The starting design is an antibody Fv, with a heavy chain (HC) and a light chain (LC), set against a sporulation repeat-containing protein from the Pseudomonas syringae group.

Target sequence: MDANGLSISWSVQLASMSNRANADNLQKTLRTQGYNAYIRTADGVNRVFVGPLIERAEADRLRDQLDKQQKLKGIVVRFQPERG

Starting design: VH: QVQLQQSDAELVKPGASVKISCKASGYTLSEFIIHWVKQKPEQGLEWIGYILTGDGSTKYNEKFKGKATLTADKSSSTAYMQLNSLTSEDSAVYFCKMLHPSYWGQGTTLTVSS VL: DIVMTQSQKFMSTSLGNRVSVTCKASQNVGNFVAWFQQKPGQSPKTLIYSTDLRASGVPDRFTGSGSGTDFTLTINNVQSEDLAEYFCQQSNNGILTFGGGTKLEIK

The two are predicted to dock like this:
């Protein structure tokens, strides 16, 4: 549904960290739990995400579960594909 | 949308090796986790291992160490599983999958026959 | 190894009924349990992950519950297209093990 014909999808942004090693550690923990976790770095900030998910409602439920069960407060954001 | 596309079915002789591919198409992240699963008729599903496509790190089910070798090509978003020293016990359907989000490949049927 | 046991290999029900498929883990697996549907000749399809989270496109008549070692997939208002085999899976510590499956028949 975007201008390029790709479906809109959603990720949960879990953390913004200046220390890359801390972001890497969180990513590793999430991956051990089975999540597809990725990092986007811009302006000295490393943001850790889980996703993407096709349905917004699924992302909302995942955000809530991560907060409740792991104390990882997140926000649901639109997934931004990598660009060259 | 996102698809895990596996290579075609294989018919091979005992003792040979085979390399099965799993390409993530429509997926723009460069790093992801691919799990491999074996299914024989009436015997259910067995986990083989996983690979992180970013750095190539792996984890294996002990039962498949020496039998399976997992590799990845990050630039083509493709994971591979090589199966060695094939016997009739290796005849099965092999799946690649992601967990979160959950996608399954279509399966690759391997037939080991003399 | 963590063993996932589905004690009922075969279940029979009627259209519109409610059925529950159970899965018991040999040790605590937290909430890291998923449920798959597999129809003959097809790849598995994920219904539920993380015990109670429905995957995209899965009807809300499928629900998951449980904790620790005891997990349940509940199918409300069973439809003819629900004729399939159902598997549980645990993914605690990154290792996957699967239940032996439960075949649902609709009479």
């Amino acid at each position: 549904m975007d201008a390029n014909g790709l479906s809109i999808s959603w990720s949960v942004q879990l953390a913004s960290m200046s220390n890359r090693a801390n972001a890497d550690n969180l990513q590793k923990t999430l991956r051990t739990q089975g999540y597809n976790a990725y990092i986007r770095t811009a302006d000295g900030v490393n943001r850790v995400f889980v996703g993407p998910l096709i349905e917004r409602a699924e992302a909302d439920r995942l955000r809530d579960q991560l907060d409740k069960q792991q104390k990882l407060k997140g926000i649901v954001v639109r997934f931004q594909p990598e660009r060259g | 949308q996102v698809q895990l596309q596996q290579s075609d079915a294989e018919l091979v002789k005992p003792g040979a090796s085979v390399k099965i591919s799993c390409k993530a198409s429509g997926y723009t992240l460069s790093e992801f986790i691919i799990h491999w699963v074996k299914q024989k008729p009436e015997q259910g599903l067995e986990w083989i291992g996983y690979i992180l496509t970013g750095d190539g790190s792996t984890k294996y089910n002990e039962k498949f160490k020496g039998k399976a070798t997992l590799t990845a090509d990050k630039s083509s978003s493709t994971a591979y599983m090589q199966l060695n020293s094939l016997t009739s016990e290796d005849s099965a359907v092999y799946f690649c999958k992601m967990l979160h989000p959950s996608y399954w490949g279509q399966g690759t049927t391997l037939t080991v026959s003399s | 190894d963590i063993v996932m046991t589905q004690s009922q290999k075969f279940m029979s029900t009627s259209l519109g009924n409610r059925v529950s498929v159970t899965c018991k883990a040999s040790q605590n697996v937290g909430n890291f349990v998923a449920w798959f549907q597999q129809k003959p000749g097809q790849s598995p399809k994920t219904l539920i992950y993380s015990t109670d989270l429905r995957a995209s496109g899965v009807p809300d008549r499928f629900t998951g519950s449980g904790s620790g070692t005891d997990f349940t997939l509940t199918i409300n208002n069973v439809q003819s297209e629900d004729l399939a085999e159902y598997f549980c899976q645990q993914s605690n510590n990154g290792i996957l093990t699967f239940g032996g499956g439960t075949k649902l028949e609709i009479k």

Numbering runs sequentially along each chain shown, and residues without HC or LC belong to the target. All structures and binding changes here are computed predictions, with nothing measured in the lab.

In the first heavy loop, HC Y27 hydrogen-bonds to target N36 and rests on P52, HC L29 lies against Y38 and F79, and HC E31 forms a salt bridge with R31. HC H100 pairs backbone to backbone with N36. The light chain covers a target helix, with LC Y49 at E58 and LC L53 across R61, L62 and Q65, while LC F32 meets Q33 on another helix. Each trial makes its swaps on the best design so far.

What does HC L29->F + HC S30->T do to binding? It is predicted to impair binding. HC L29 sits against target Y38 and F79, while HC S30 only grazes E82. The variant cannot be placed reliably, so its contacts are unknown. A rigid ring may fit poorly in the leucine's space, but neither swap is tested alone. The starting design stays.

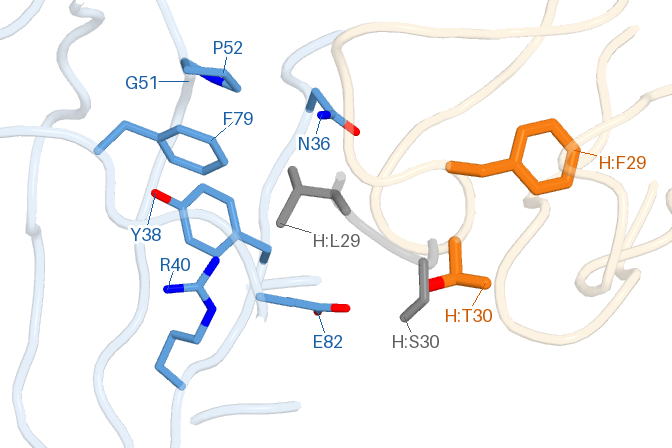
HC L29->F + HC S30->T laid onto the earlier pose near target Y38, F79 and E82, with old side chains gray, new ones orange and target residues blue. In every panel, a dashed line is a polar contact in that particular model; the discussion ignores those that don't recur across predictions.

How does HC H100->Y + LC L53->M affect affinity? There is no discernible effect on predicted affinity. HC Y100 keeps the histidine's packing on target G34 and Y35 and its backbone bond to N36. LC M53 covers R61, L62 and Q65 as leucine does. The new side chains seem to do the same jobs, and neither is kept.

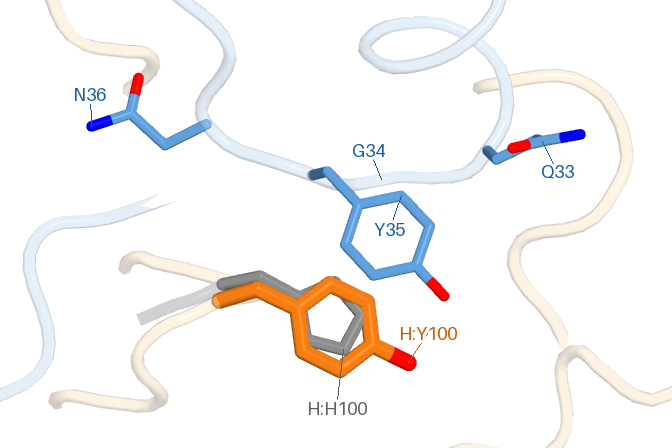
HC H100->Y beside target G34, Y35 and N36.

What is the binding consequence of HC Y27->L + HC L29->V? Reduced binding is predicted, and the pair is dropped. Leucine lacks the hydroxyl and ring that HC Y27 offers target N36 and P52, and valine has less reach than HC L29 toward Y38 and F79. Either loss could matter, though no dependable pose emerges to show which.

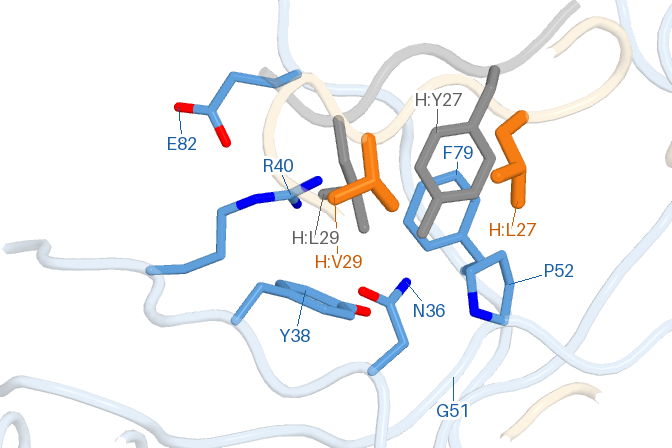
HC Y27->L + HC L29->V near target N36, Y38, P52 and F79.

What would HC L52->F + LC N31->F mean for target engagement? Stronger engagement is expected. HC F52 leans on target R31 as the leucine does. LC N31 hardly reaches Q65 and Q69, whereas LC F31 lies against both and against Q70. Glutamines offer flat amides and methylene groups to an aromatic ring, so this added packing is a plausible cause, although the HC swap may contribute. Both swaps are carried forward.

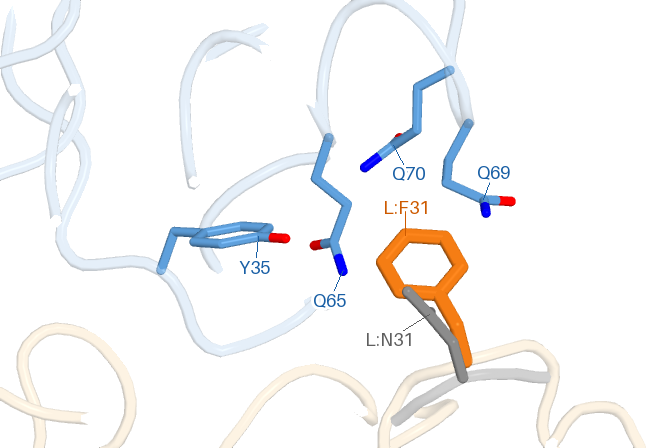
LC N31->F beside target Q65, Q69 and Q70.

What happens to binding with HC T28->F + HC F32->L? Modelled binding is unchanged. HC T28 touches target P81, and its replacement touches F79, apparently trading one contact for another. HC residue 32 merely brushes N36 with either side chain. The best design so far stands.

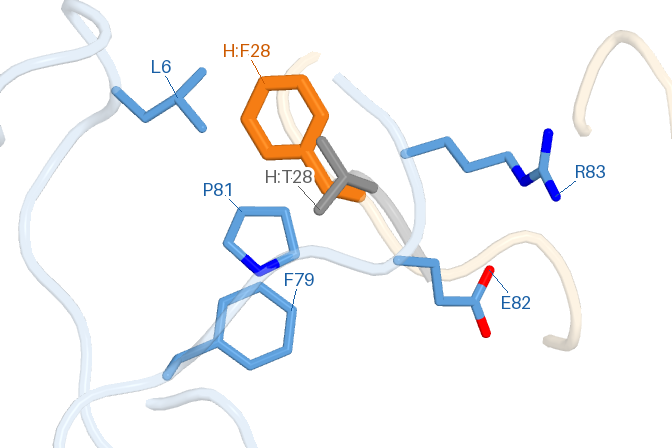
HC T28->F near target F79 and P81.

Where does affinity go with HC G26->R + LC R54->Y? Computed affinity stays about level. HC G26 skims target L6, and the arginine finds no lasting partner. LC Y54 keeps the backbone bond to R61 and replaces a close approach of positive charges with packing. Elsewhere, however, the HC E31 salt bridge disappears and hydrogen bonds around E55 and E58 are lost or rearranged. Gains and losses may cancel, and the pair is set aside.

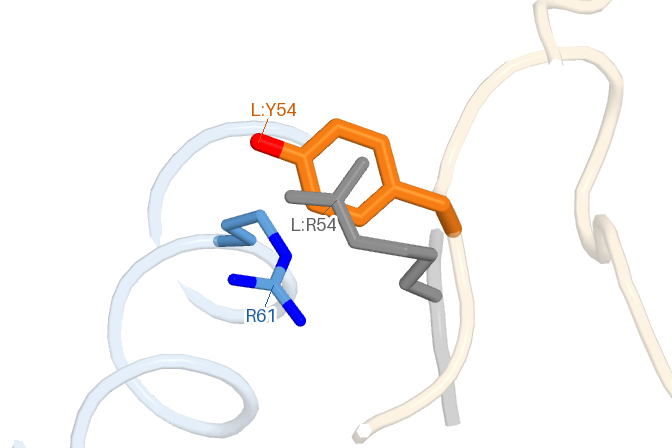
LC R54->Y beside target R61.

How does the HC E31->S + LC Y49->R variant bind? The prediction is reduced binding, so it is not kept. Serine removes the charge that pairs with target R31, and arginine replaces a tyrosine that both hydrogen-bonds to E58 and rests against it. Arginine near glutamate looks attractive, yet the variant has no trustworthy pose. An opposite charge may be a poor substitute for a fitted ring, though the HC swap clouds that inference.

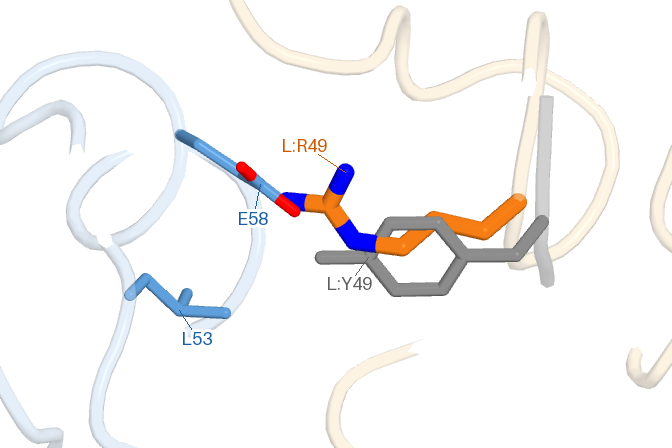
LC Y49->R laid onto the earlier pose, near target L53 and E58.

How should engagement respond to HC I33->V + HC P101->K? Much weaker engagement is expected. HC I33 contacts target R31, and HC P101 contacts target L53. Valine shortens the first side chain, while lysine puts a flexible, charged residue in place of a rigid one beside a hydrophobic partner. Both could hurt, but the new arrangement is too uncertain to read. Neither swap is retained.

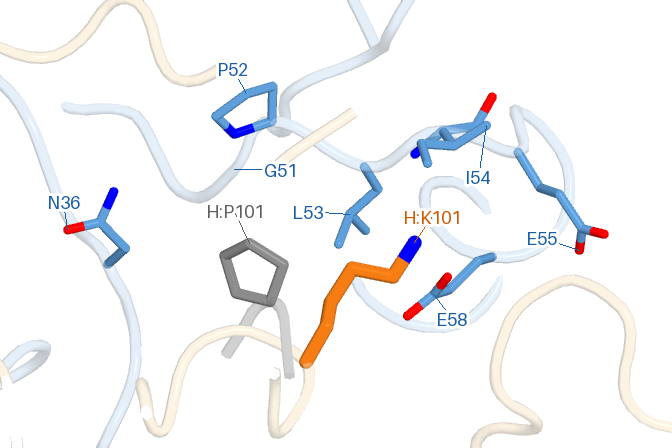
HC P101->K laid onto the earlier pose, near target P52, L53 and E58.

What does HC Y27->F + HC E31->G do to binding? It impairs predicted binding and is discarded. Phenylalanine retains a ring like the one on target P52 but lacks the hydroxyl for bonding to N36. Glycine gives up the salt bridge to R31 and may loosen the loop. Without a reliable structure or a single swap, these explanations cannot be separated.

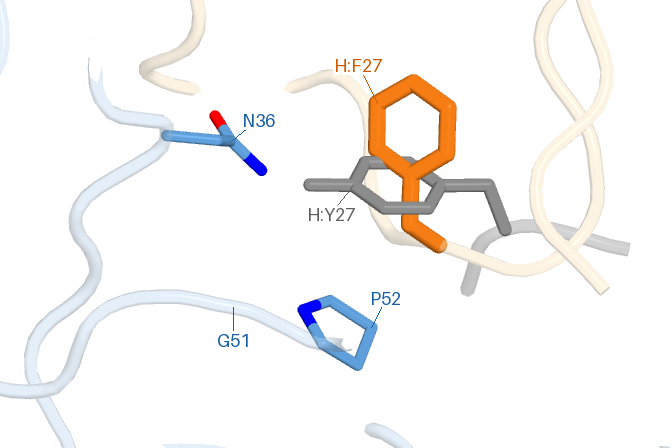
HC Y27->F laid onto the earlier pose, near target N36, G51 and P52.

How does HC L29->I + LC F31->N affect affinity? Predicted affinity decreases. HC I29 still meets target Y38 and F79, exchanging E82 for P52. LC N31 touches and hydrogen-bonds to Q69 but loses the ring's coverage of Q65 and Q70. This fits the idea that broad packing suits the glutamine patch, although the HC E31 salt bridge and the HC P101 contact with L53 also vanish. HC L29 and LC F31 stay.

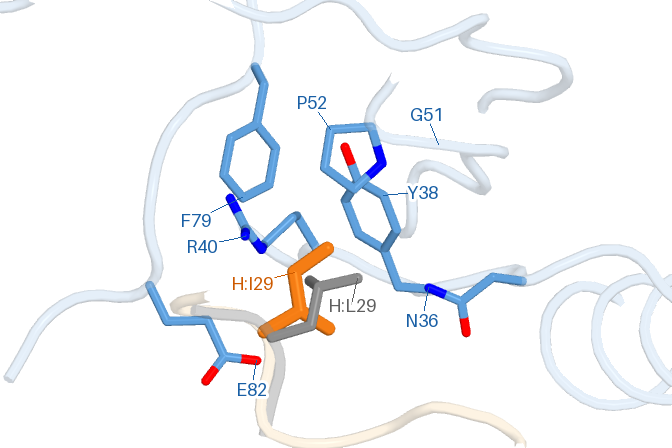
HC L29->I among target Y38, P52, F79 and E82.

What follows for binding from LC L53->I + LC S91->I? Enhanced binding is predicted. LC I53 holds target L62 and Q65 while letting go of R61 in this structure. LC I91 settles against T32 and Q33, which serine scarcely reaches, so the larger hydrophobic side chain may fill a gap. LC S50 also gains a hydrogen bond to Y35. The improvement comes despite losing the HC E31 salt bridge and the HC P101 contact, suggesting that neither is essential. Both swaps join the best design so far.

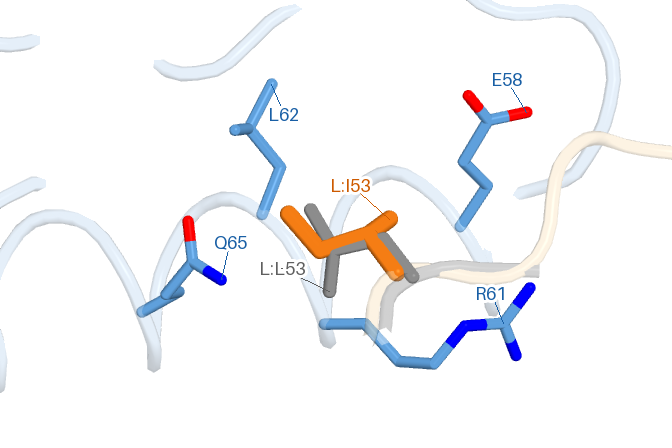
LC L53->I beside target R61, L62 and Q65.

What would HC L99->A + LC D52->T mean for engagement? Modelled engagement is stronger, and both swaps are kept. HC A99 largely withdraws from target G34, where leucine packs, and LC T52 hydrogen-bonds to Q65 just as aspartate does. HC H100 loses its backbone-to-backbone bond with N36. These contacts do not explain the gain.

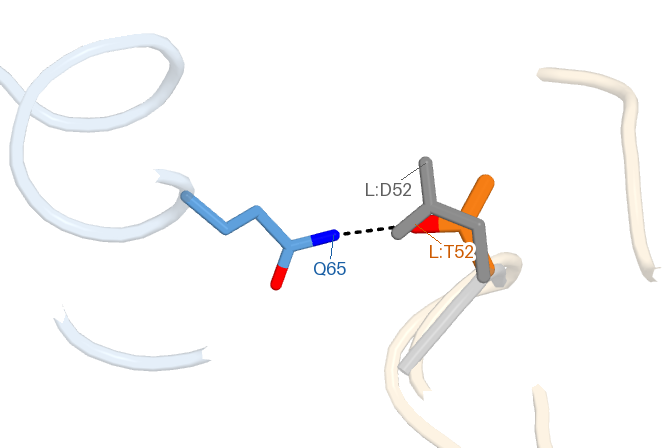
LC D52->T beside target Q65.

What happens to binding with LC F31->Y + LC F32->A? It is predicted to be greatly impaired. LC Y31 retains target Q69 but loses Q65 and Q70, and LC A32 makes no stable contact where the ring lies on Q33 and Y35. New backbone bonds from HC H100 apparently cannot make up for the lost aromatic packing. Both phenylalanines remain.

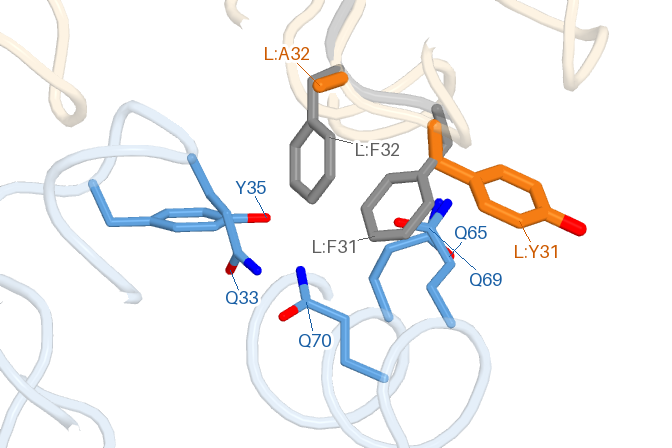
LC F31->Y + LC F32->A near target Q33, Y35, Q65, Q69 and Q70.

What is the effect of HC S30->N + HC H100->N on affinity? Computed affinity shows no clear change. HC N30 loses the serine's hydrogen bond to target E82. HC N100 trades the histidine's packing on Y35, N36 and L53 for contact with G34 and bonds to the backbone of G34 and N36. This stretch of target seems to accept different partners, but the pair is not adopted.

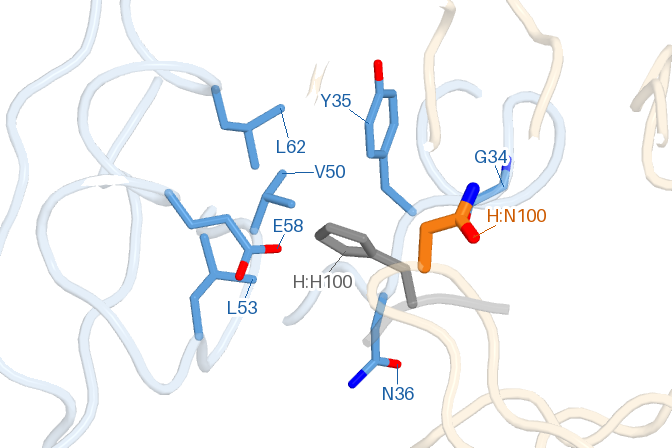
HC H100->N near target G34, Y35, N36 and L53.

What is the binding consequence of LC F32->N + LC Y49->V? Sharply reduced binding is predicted. LC N32 hydrogen-bonds to target Y35 but gives up the ring's packing there and on Q33. LC V49 loses the tyrosine's hold on E58, and nearby LC F31 slips off Q70. A new polar bond seems poor compensation for removing these rings, and the swaps are dropped.

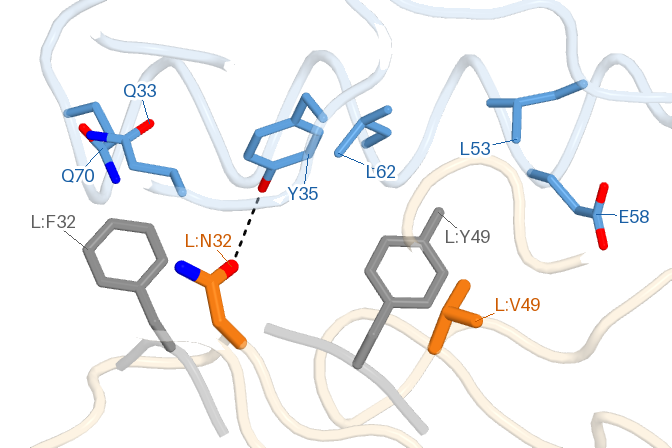
LC F32->N + LC Y49->V near target Q33, Y35 and E58.

How should engagement respond to HC I33->V + LC Y49->E? Far weaker engagement is expected, so neither swap is kept. Valine trims the side chain against target R31, and glutamate replaces the tyrosine at E58 with a like charge. Repulsion and lost packing are reasonable guesses, though the variant yields no credible pose to check them against.

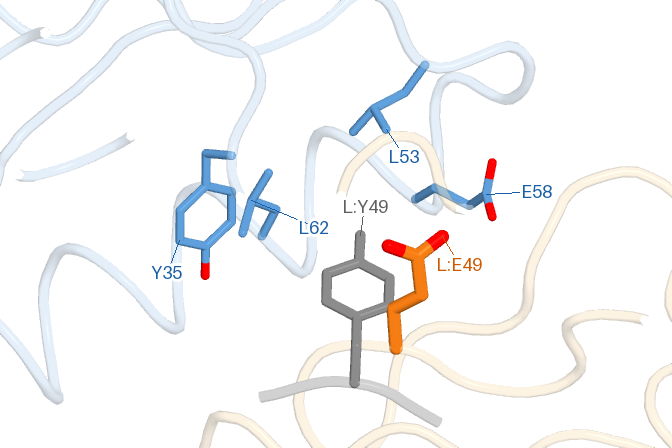
LC Y49->E near target Y35, L53, E58 and L62.

What does HC S30->G + LC F32->L do to binding? It severely impairs modelled binding and is set aside. HC G30 loses the hydrogen bond to target E82, and HC L29 loses touch with E82 too. LC L32 still contacts Q33 and Y35. The same E82 contacts disappear without evident cost in the trial with HC S30->N, so suspicion falls on leucine as a stand-in for a flat ring, although glycine could also unsettle the heavy loop.

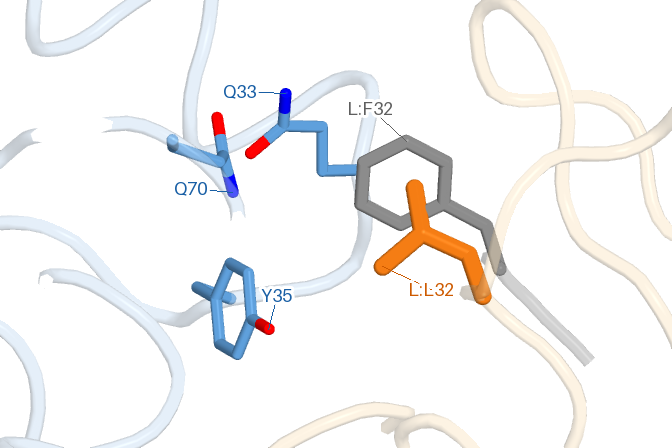
LC F32->L beside target Q33, Y35 and Q70.

How does LC Y49->P + LC S50->K affect affinity? Predicted affinity decreases steeply. LC Y49 holds target E58, while LC S50 hydrogen-bonds to Y35 and, through its backbone, to Q65. Proline removes the ring's hydroxyl-bearing reach and may distort the backbone, and lysine may be too long for the serine's space. The variant cannot be positioned with confidence, and it is not kept.

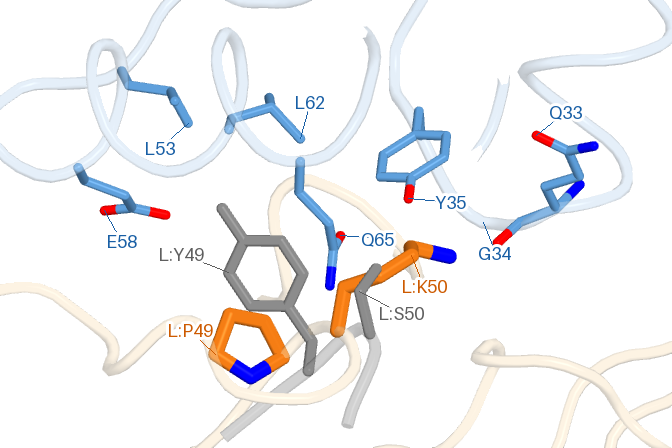
LC Y49->P + LC S50->K laid onto the earlier pose, near target Y35, E58 and Q65.

The best design overall carries HC L52->F + HC L99->A + LC N31->F + LC D52->T + LC L53->I + LC S91->I. Its predicted binding is far better than the starting design's, with moderate confidence in the modelled interface.

Final design: VH: QVQLQQSDAELVKPGASVKISCKASGYTLSEFIIHWVKQKPEQGLEWIGYIFTGDGSTKYNEKFKGKATLTADKSSSTAYMQLNSLTSEDSAVYFCKMAHPSYWGQGTTLTVSS VL: DIVMTQSQKFMSTSLGNRVSVTCKASQNVGFFVAWFQQKPGQSPKTLIYSTTIRASGVPDRFTGSGSGTDFTLTINNVQSEDLAEYFCQQINNGILTFGGGTKLEIK

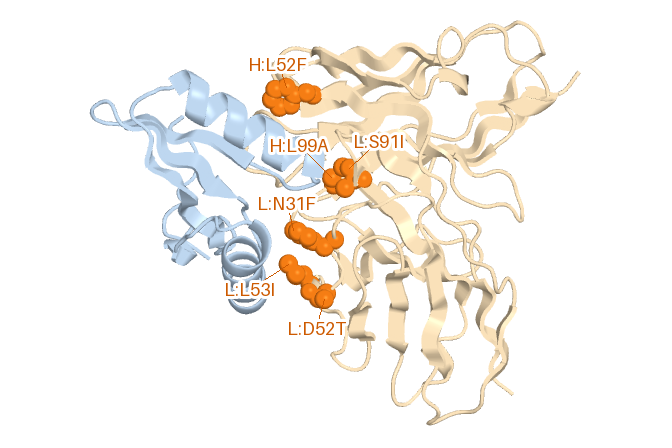
The whole final complex, with the target pale blue, the binder pale orange and side chains that differ from the start as orange spheres.

What, then, does this target want from a binder? Because the swaps come in pairs, each preference is an inference. The predictions favor aromatic side chains along the target's helices: LC Y49 against E58, LC F32 on Q33 and neighbouring Y35, and LC F31 across Q65, Q69 and Q70. Around these they favor branched hydrophobic residues, LC I91 at T32 and Q33 and LC I53 at R61, L62 and Q65, with small polar LC S50 and LC T52 supplying hydrogen bonds.

On the heavy chain, they favor keeping HC Y27 at N36 and P52, HC L29 at Y38 and F79, and hydrophobic bulk from HC I33 and HC F52 against R31. HC position 100 appears more tolerant, accepting tyrosine or asparagine, and HC position 99 can be small.

The predictions argue most consistently against replacing LC Y49 or LC F32, shortening HC I33, or altering HC Y27 and HC L29. Even on this polar surface, they favor well-fitted packing over giving up a ring for a charge or a hydrogen bond.